# A minibinder for a Gluconobacter DUF4375 domain-containing protein

Target sequence: MSLLLPHLRRVRIEAEGLTATQWSSPQDKAKLANAILAFVAKGLPEEGFSKALYQRVSQMWGFIACFNRDGFAGRYFCSTQGRLAFLDQIIARGGIGDPAWTWSDVESRIAALLVEHQVFDLYRAELRQETLRGEQALSRRLLDRHGVPADHAGRISLAPALSAPLSRQQPVQMGLL

Starting binder: MSLKEIIEEMIEALMEEDFMTVFDIERLLAKKVSSKDTHRIMELIIKYAQSKDEDDLEEAIDFLRSL

Computed backbone of the complex, before any changes:
Amino acid sequence: MSLLLPHLRRVRIEAEGLTATQWSSPQDKAKLANAILAFVAKGLPEEGFSKALYQRVSQMWGFIACFNRDGFAGRYFCSTQGRLAFLDQIIARGGIGDPAWTWSDVESRIAALLVEHQVFDLYRAELRQETLRGEQALSRRLLDRHGVPADHAGRISLAPALSAPLSRQQPVQMGLL
Amino acid sequence: MSLKEIIEEMIEALMEEDFMTVFDIERLLAKKVSSKDTHRIMELIIKYAQSKDEDDLEEAIDFLRSL
């Protein structure tokens, strides 16, 4: 499920104020930053995570060269929880380290925009709704299995264990901490 | 976590070739060591991941333990 944020398509990160590394110009950094913003604006869709975009992200996060495009996309772009984890990698790394060796300045710029546009709040709300819908579906299955509602005389009720829904196994922050 | 504990967790994950865990632990290491050193360990780990040469693994582990 993808959360479209079309207003982020109009936001541009400029090269001014970004610090060159030995390997990347401020213009290279701005170009990637804007590609990431465009991808966020589309709702981080798995089918939109091109090999070219993966290769550019690997310039920012060198460790992902140890993965492949399909594995990385499978972890981050196939669920709301995964997409939150991708956004968390950006915010967790922003401002950490020397921008002459890292892309921490790019991550900071993107993180500031994610906060300004409440992107994490929107993704957390979507994950909460997904959990609620799952709990409602489980409750319906339990009621359908019994098929006998309690009448007004109180003679029939579900056993306490059968009427207690199972806990969700996908809490909002489990994959993001 | 202390720096020593972070390093040992990273070595453990690296020896299991759990590169997703290595990526997650790198966030903690980046708070404790210079960006030059973080970049160097990244290069060594990528080299091992591509070569699968045990000498490259030993080089990465030795560098981590030197921090």

All structures and outcomes here were computational predictions, and none was tested by experiment.

## The target's Gly62 to Phe67 stretch

Introducing isoleucine in place of Phe19, in the binder's second helix, sharply decreased predicted affinity. The phenyl ring had rested against target Cys66 and Phe67, whereas isoleucine reached only Phe67. A smaller, branched side chain probably could not cover both.

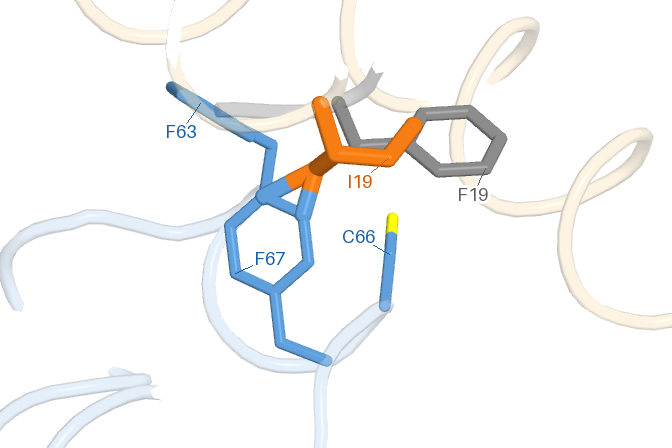
Isoleucine (orange) in place of binder Phe19 (gray), with target Phe63, Cys66 and Phe67 in blue. In every panel, a dashed line is a polar contact in that particular model; the text counts only contacts that most of the models share.

With proline in place of binder Glu26, modelled binding was far weaker than for the parent, still the starting design. Glutamate had lain against target Phe63 and formed a salt bridge with Arg93. The mutant could not be placed reliably on the target. Proline lacks both a charge and a backbone NH, so it may have removed the bridge and distorted helix 2.

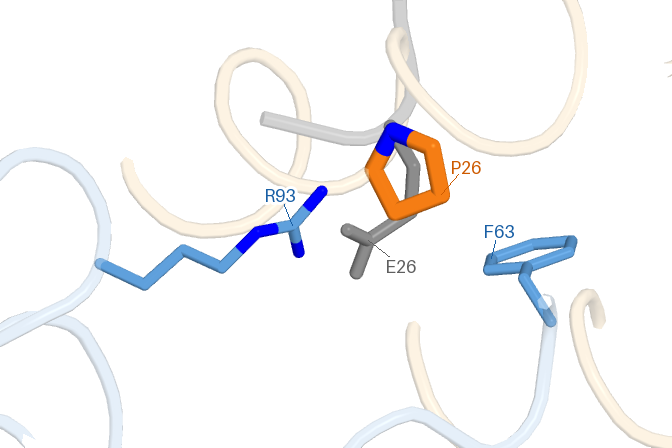
Proline in place of binder Glu26, overlaid on the earlier design's pose beside target Phe63 and Arg93.

Valine in place of Ile46, in binder helix 3, ranked level with the parent in predicted binding. Isoleucine had touched target Gly62 and Ala65, while valine touched Ala65 and Cys66. One small hydrophobic contact apparently substituted for another, and the change was not kept.

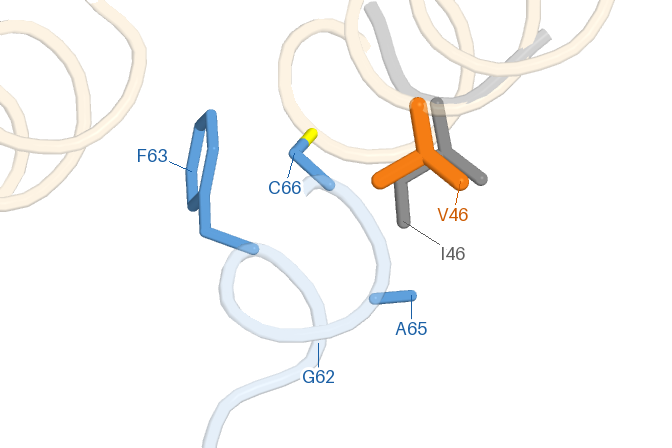
Valine in place of binder Ile46, with target Gly62, Phe63, Ala65 and Cys66.

## Around target Arg93 and Ile96

The mutant with leucine in place of binder Ala30 seemed, in the model, to bind much as the parent did. Alanine had only grazed target Ile96, and leucine merely brushed Ile96 and Thr102, while binder Phe23 lost contact with target Ile64. This helix 2 position seemed too peripheral for extra bulk to matter, and alanine stayed.

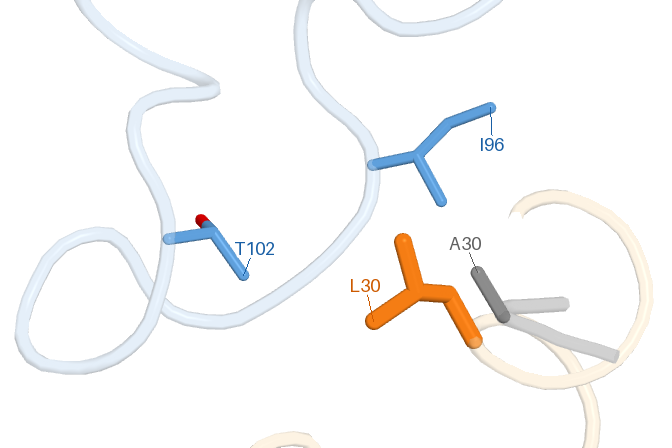
Leucine in place of binder Ala30, near target Ile96 and Thr102.

Introducing aspartate in place of binder Glu26 increased predicted affinity, and this mutant became the parent. Like glutamate, aspartate met target Phe63 and paired with Arg93, so the contacts did not explain the gain. Possibly the shorter acid formed the same salt bridge with less flexibility to give up.

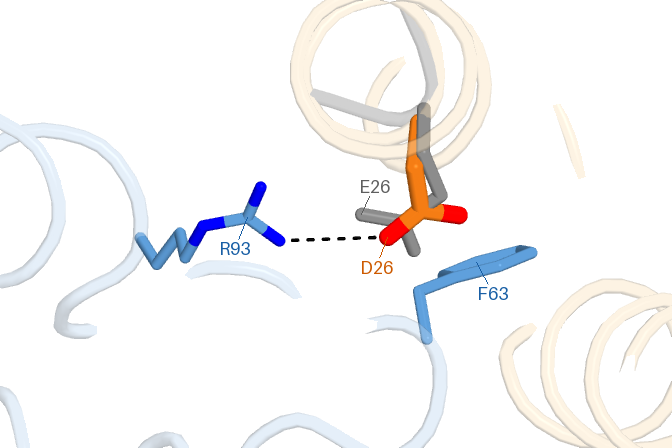
Aspartate in place of binder Glu26, with target Phe63 and Arg93.

With glutamine in place of binder Phe23, computed binding was much weaker than for the new parent. From helix 2, phenylalanine had nestled among target Trp61, Phe63, Ile64, Gln89 and Arg93, with a backbone hydrogen bond to Arg93. No dependable bound arrangement emerged for the mutant. A polar amide was probably a poor replacement for a ring in this largely hydrophobic pocket.

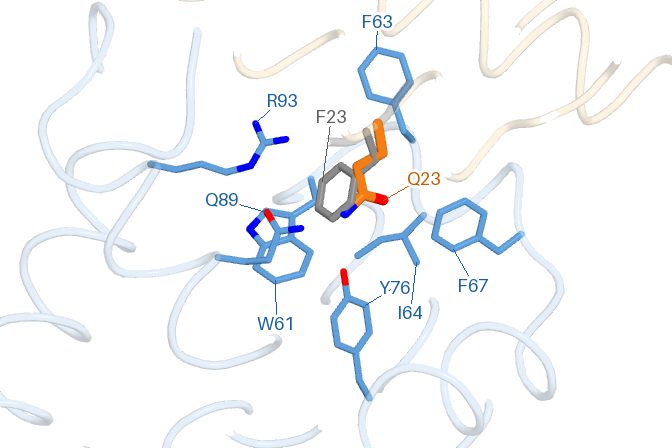
Glutamine in place of binder Phe23, among target residues including Trp61, Phe63, Ile64, Gln89 and Arg93.

## Binder helix 3

Tyrosine in place of binder Ile46 fell far below the parent in predicted binding. Contacts with target Gly62 and Ala65 gave way to one with Phe63. Since valine had been tolerated, the likely problem was size: a large ring could not settle as close to the target helix.

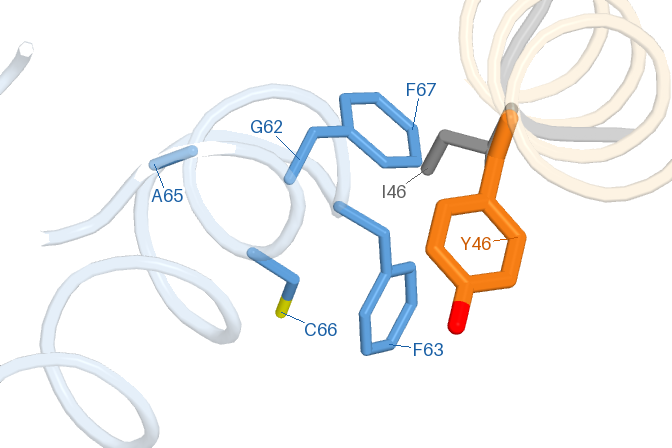
Tyrosine in place of binder Ile46, with target Gly62, Phe63, Ala65, Cys66 and Phe67.

The mutant with methionine in place of binder His39 was modelled as a much weaker binder. Both side chains lay against target Trp23 and Trp101, so the contacts left the drop unexplained. A flat, polar imidazole may have suited the tryptophans better than a flexible chain did.

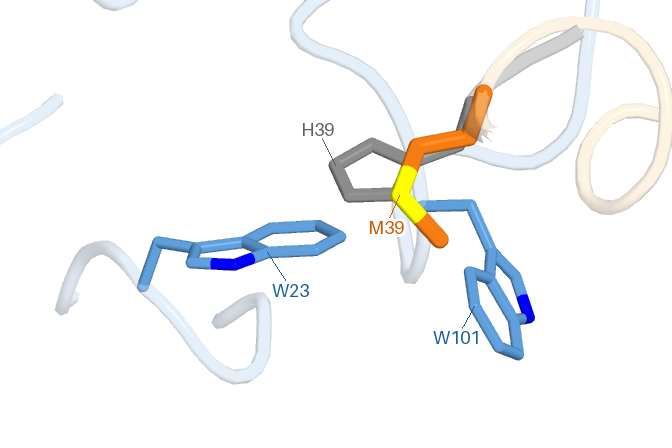
Methionine in place of binder His39, beside target Trp23 and Trp101.

## Binder helix 2, facing target Gln89 and Arg93

Introducing tyrosine in place of binder Phe23 greatly decreased predicted affinity. As with glutamine, the model found no convincing placement, although tyrosine added only a hydroxyl. The pocket by target Trp61 and Phe63 may have lacked room or a hydrogen-bond partner for it. Both results suggested that polar groups were unwelcome there.

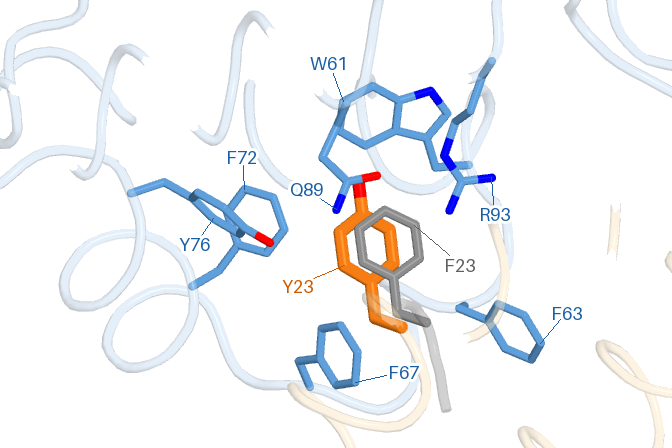
Tyrosine in place of binder Phe23, among target residues including Trp61, Phe63, Gln89 and Arg93.

With glutamate in place of binder Asp24, expected binding was about the same as for the parent. Aspartate had formed a salt bridge with target Arg75 and a hydrogen bond with Gln89, while glutamate only skimmed Gln89 and Met174. Those polar links may therefore have contributed little overall. Aspartate was retained.

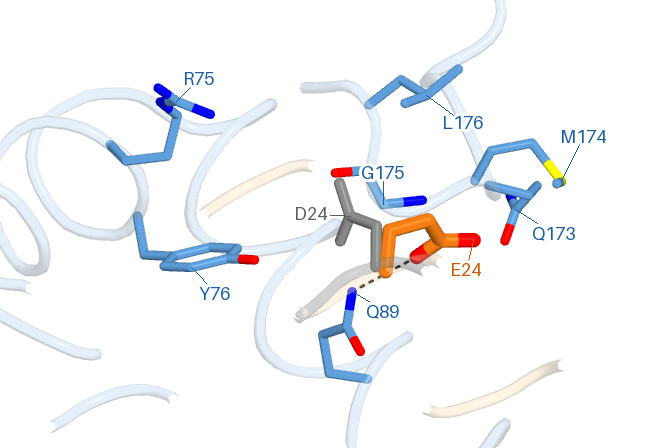
Glutamate in place of binder Asp24, near target Arg75, Gln89 and Met174.

Tyrosine in place of binder Arg27 ranked below the parent in computed binding. Arginine had paired with target Asp88 while lying against the like-charged Arg93. Tyrosine touched Ala92 and Arg93, and binder Phe23 gained contacts with target Phe67, Phe72 and Tyr76. The lost salt bridge apparently outweighed both the added packing and any relief from repulsion.

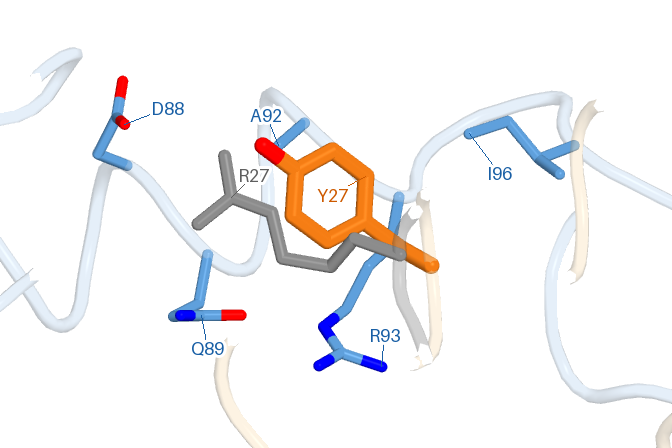
Tyrosine in place of binder Arg27, with target Asp88, Gln89, Ala92, Arg93 and Ile96.

## Along helix 3, from target Trp101 to Cys66

The mutant with asparagine in place of binder Lys36 appeared far weaker in the modelled complex. Both residues touched target Trp101, and binder Phe23 even gained contact with target Phe67, so the contacts offered no clear cause. Lysine's long chain and positive charge may have complemented the indole ring in a way a short amide could not.

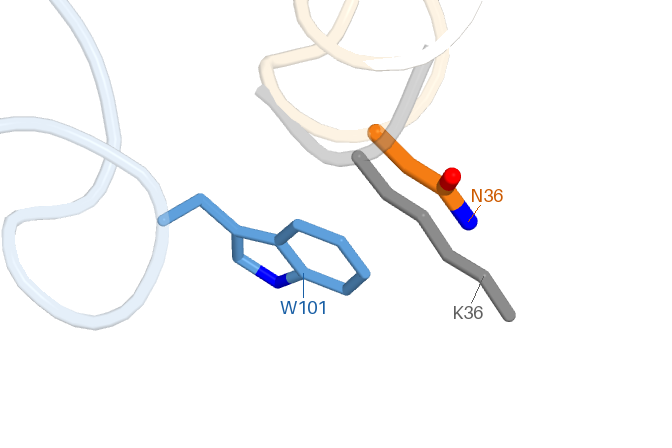
Asparagine in place of binder Lys36, beside target Trp101.

Introducing isoleucine in place of binder His39 lowered predicted affinity steeply. It kept target Trp23 but lost Trp101, and binder Ser35 no longer rested on target Asp98. Methionine had fared poorly even while touching both tryptophans, so histidine's shape or polarity probably mattered more than contact alone.

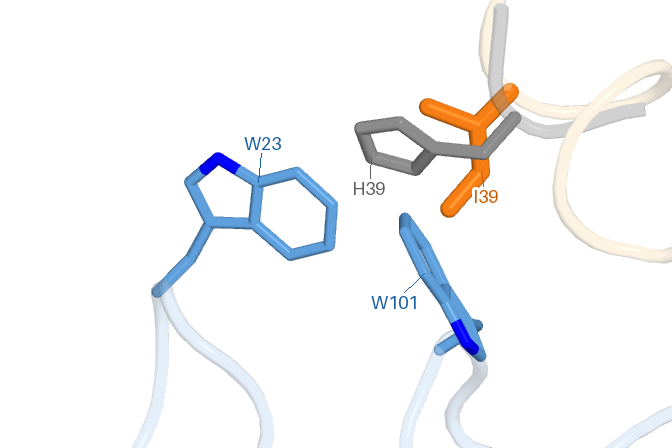
Isoleucine in place of binder His39, with target Trp23 and Trp101.

With valine in place of binder Ala49, predicted binding matched the parent's. Each touched only target Cys66. The extra methyl groups seemed to fit without finding a new partner, and the change was set aside.

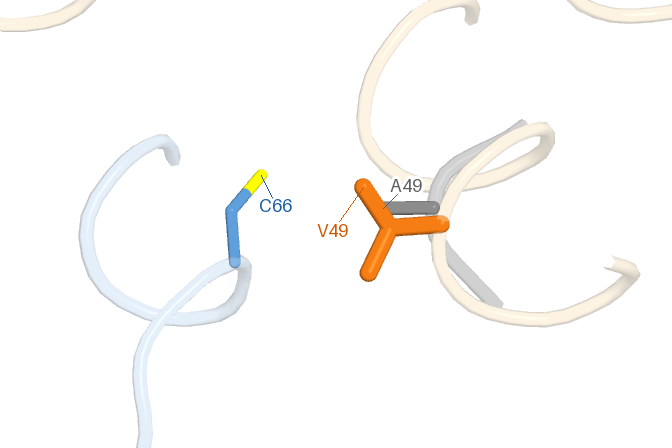
Valine in place of binder Ala49, next to target Cys66.

## The target surface around Phe67 and Arg75

Phenylalanine in place of Met20, in binder helix 2, ranked above the parent in predicted binding and was kept. Methionine had touched target Phe67 and Arg75. The ring preserved both contacts and added Phe72 and Tyr76, probably filling this aromatic patch more completely. Binder Arg27 also no longer had its charge near target Arg93, but the same shift had accompanied several neutral and unfavorable changes, making it an unlikely explanation.

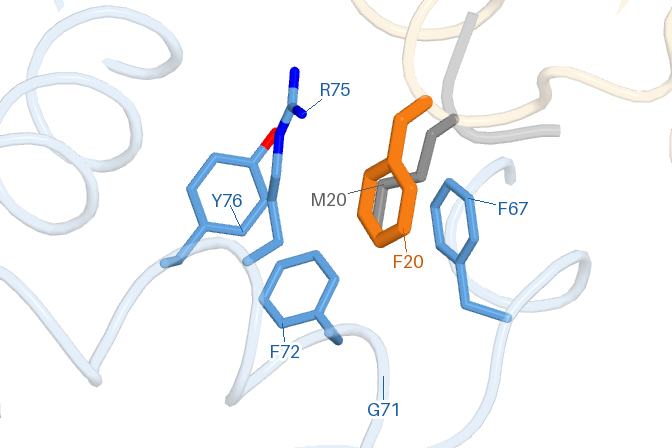
Phenylalanine in place of binder Met20, with target Phe67, Gly71, Phe72, Arg75 and Tyr76.

## The whole interface

The best design carried aspartate in place of Glu26 and phenylalanine in place of Met20. Its interface was modelled with confidence, and its predicted binding was far stronger than the starting design's.

Final binder: MSLKEIIEEMIEALMEEDFFTVFDIDRLLAKKVSSKDTHRIMELIIKYAQSKDEDDLEEAIDFLRSL

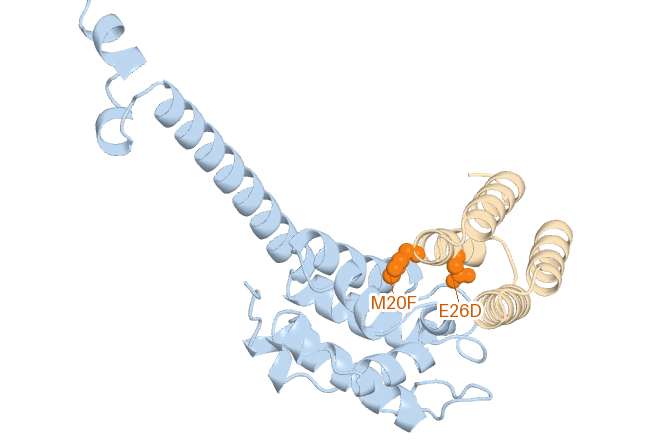
The final complex, with the target pale blue, the binder pale orange and the changed side chains as orange spheres.

The predictions favored three phenylalanines on binder helix 2: Phe19 across target Cys66 and Phe67, Phe20 against Phe67, Phe72, Arg75 and Tyr76, and Phe23 in the pocket by Trp61 and Phe63. Beside these, they favored a short acid at binder position 26 for target Arg93 and arginine at 27 for target Asp88. On helix 3, they preferred Lys36 against target Trp101, His39 against Trp23 and Trp101, and a compact aliphatic residue at 46. Modest changes at binder positions 24, 30 and 49 made little difference.

The computed results argued against isoleucine at binder position 19, polar groups at 23, proline at 26, tyrosine at 27 or 46, asparagine at 36, and nonaromatic hydrophobic residues at 39.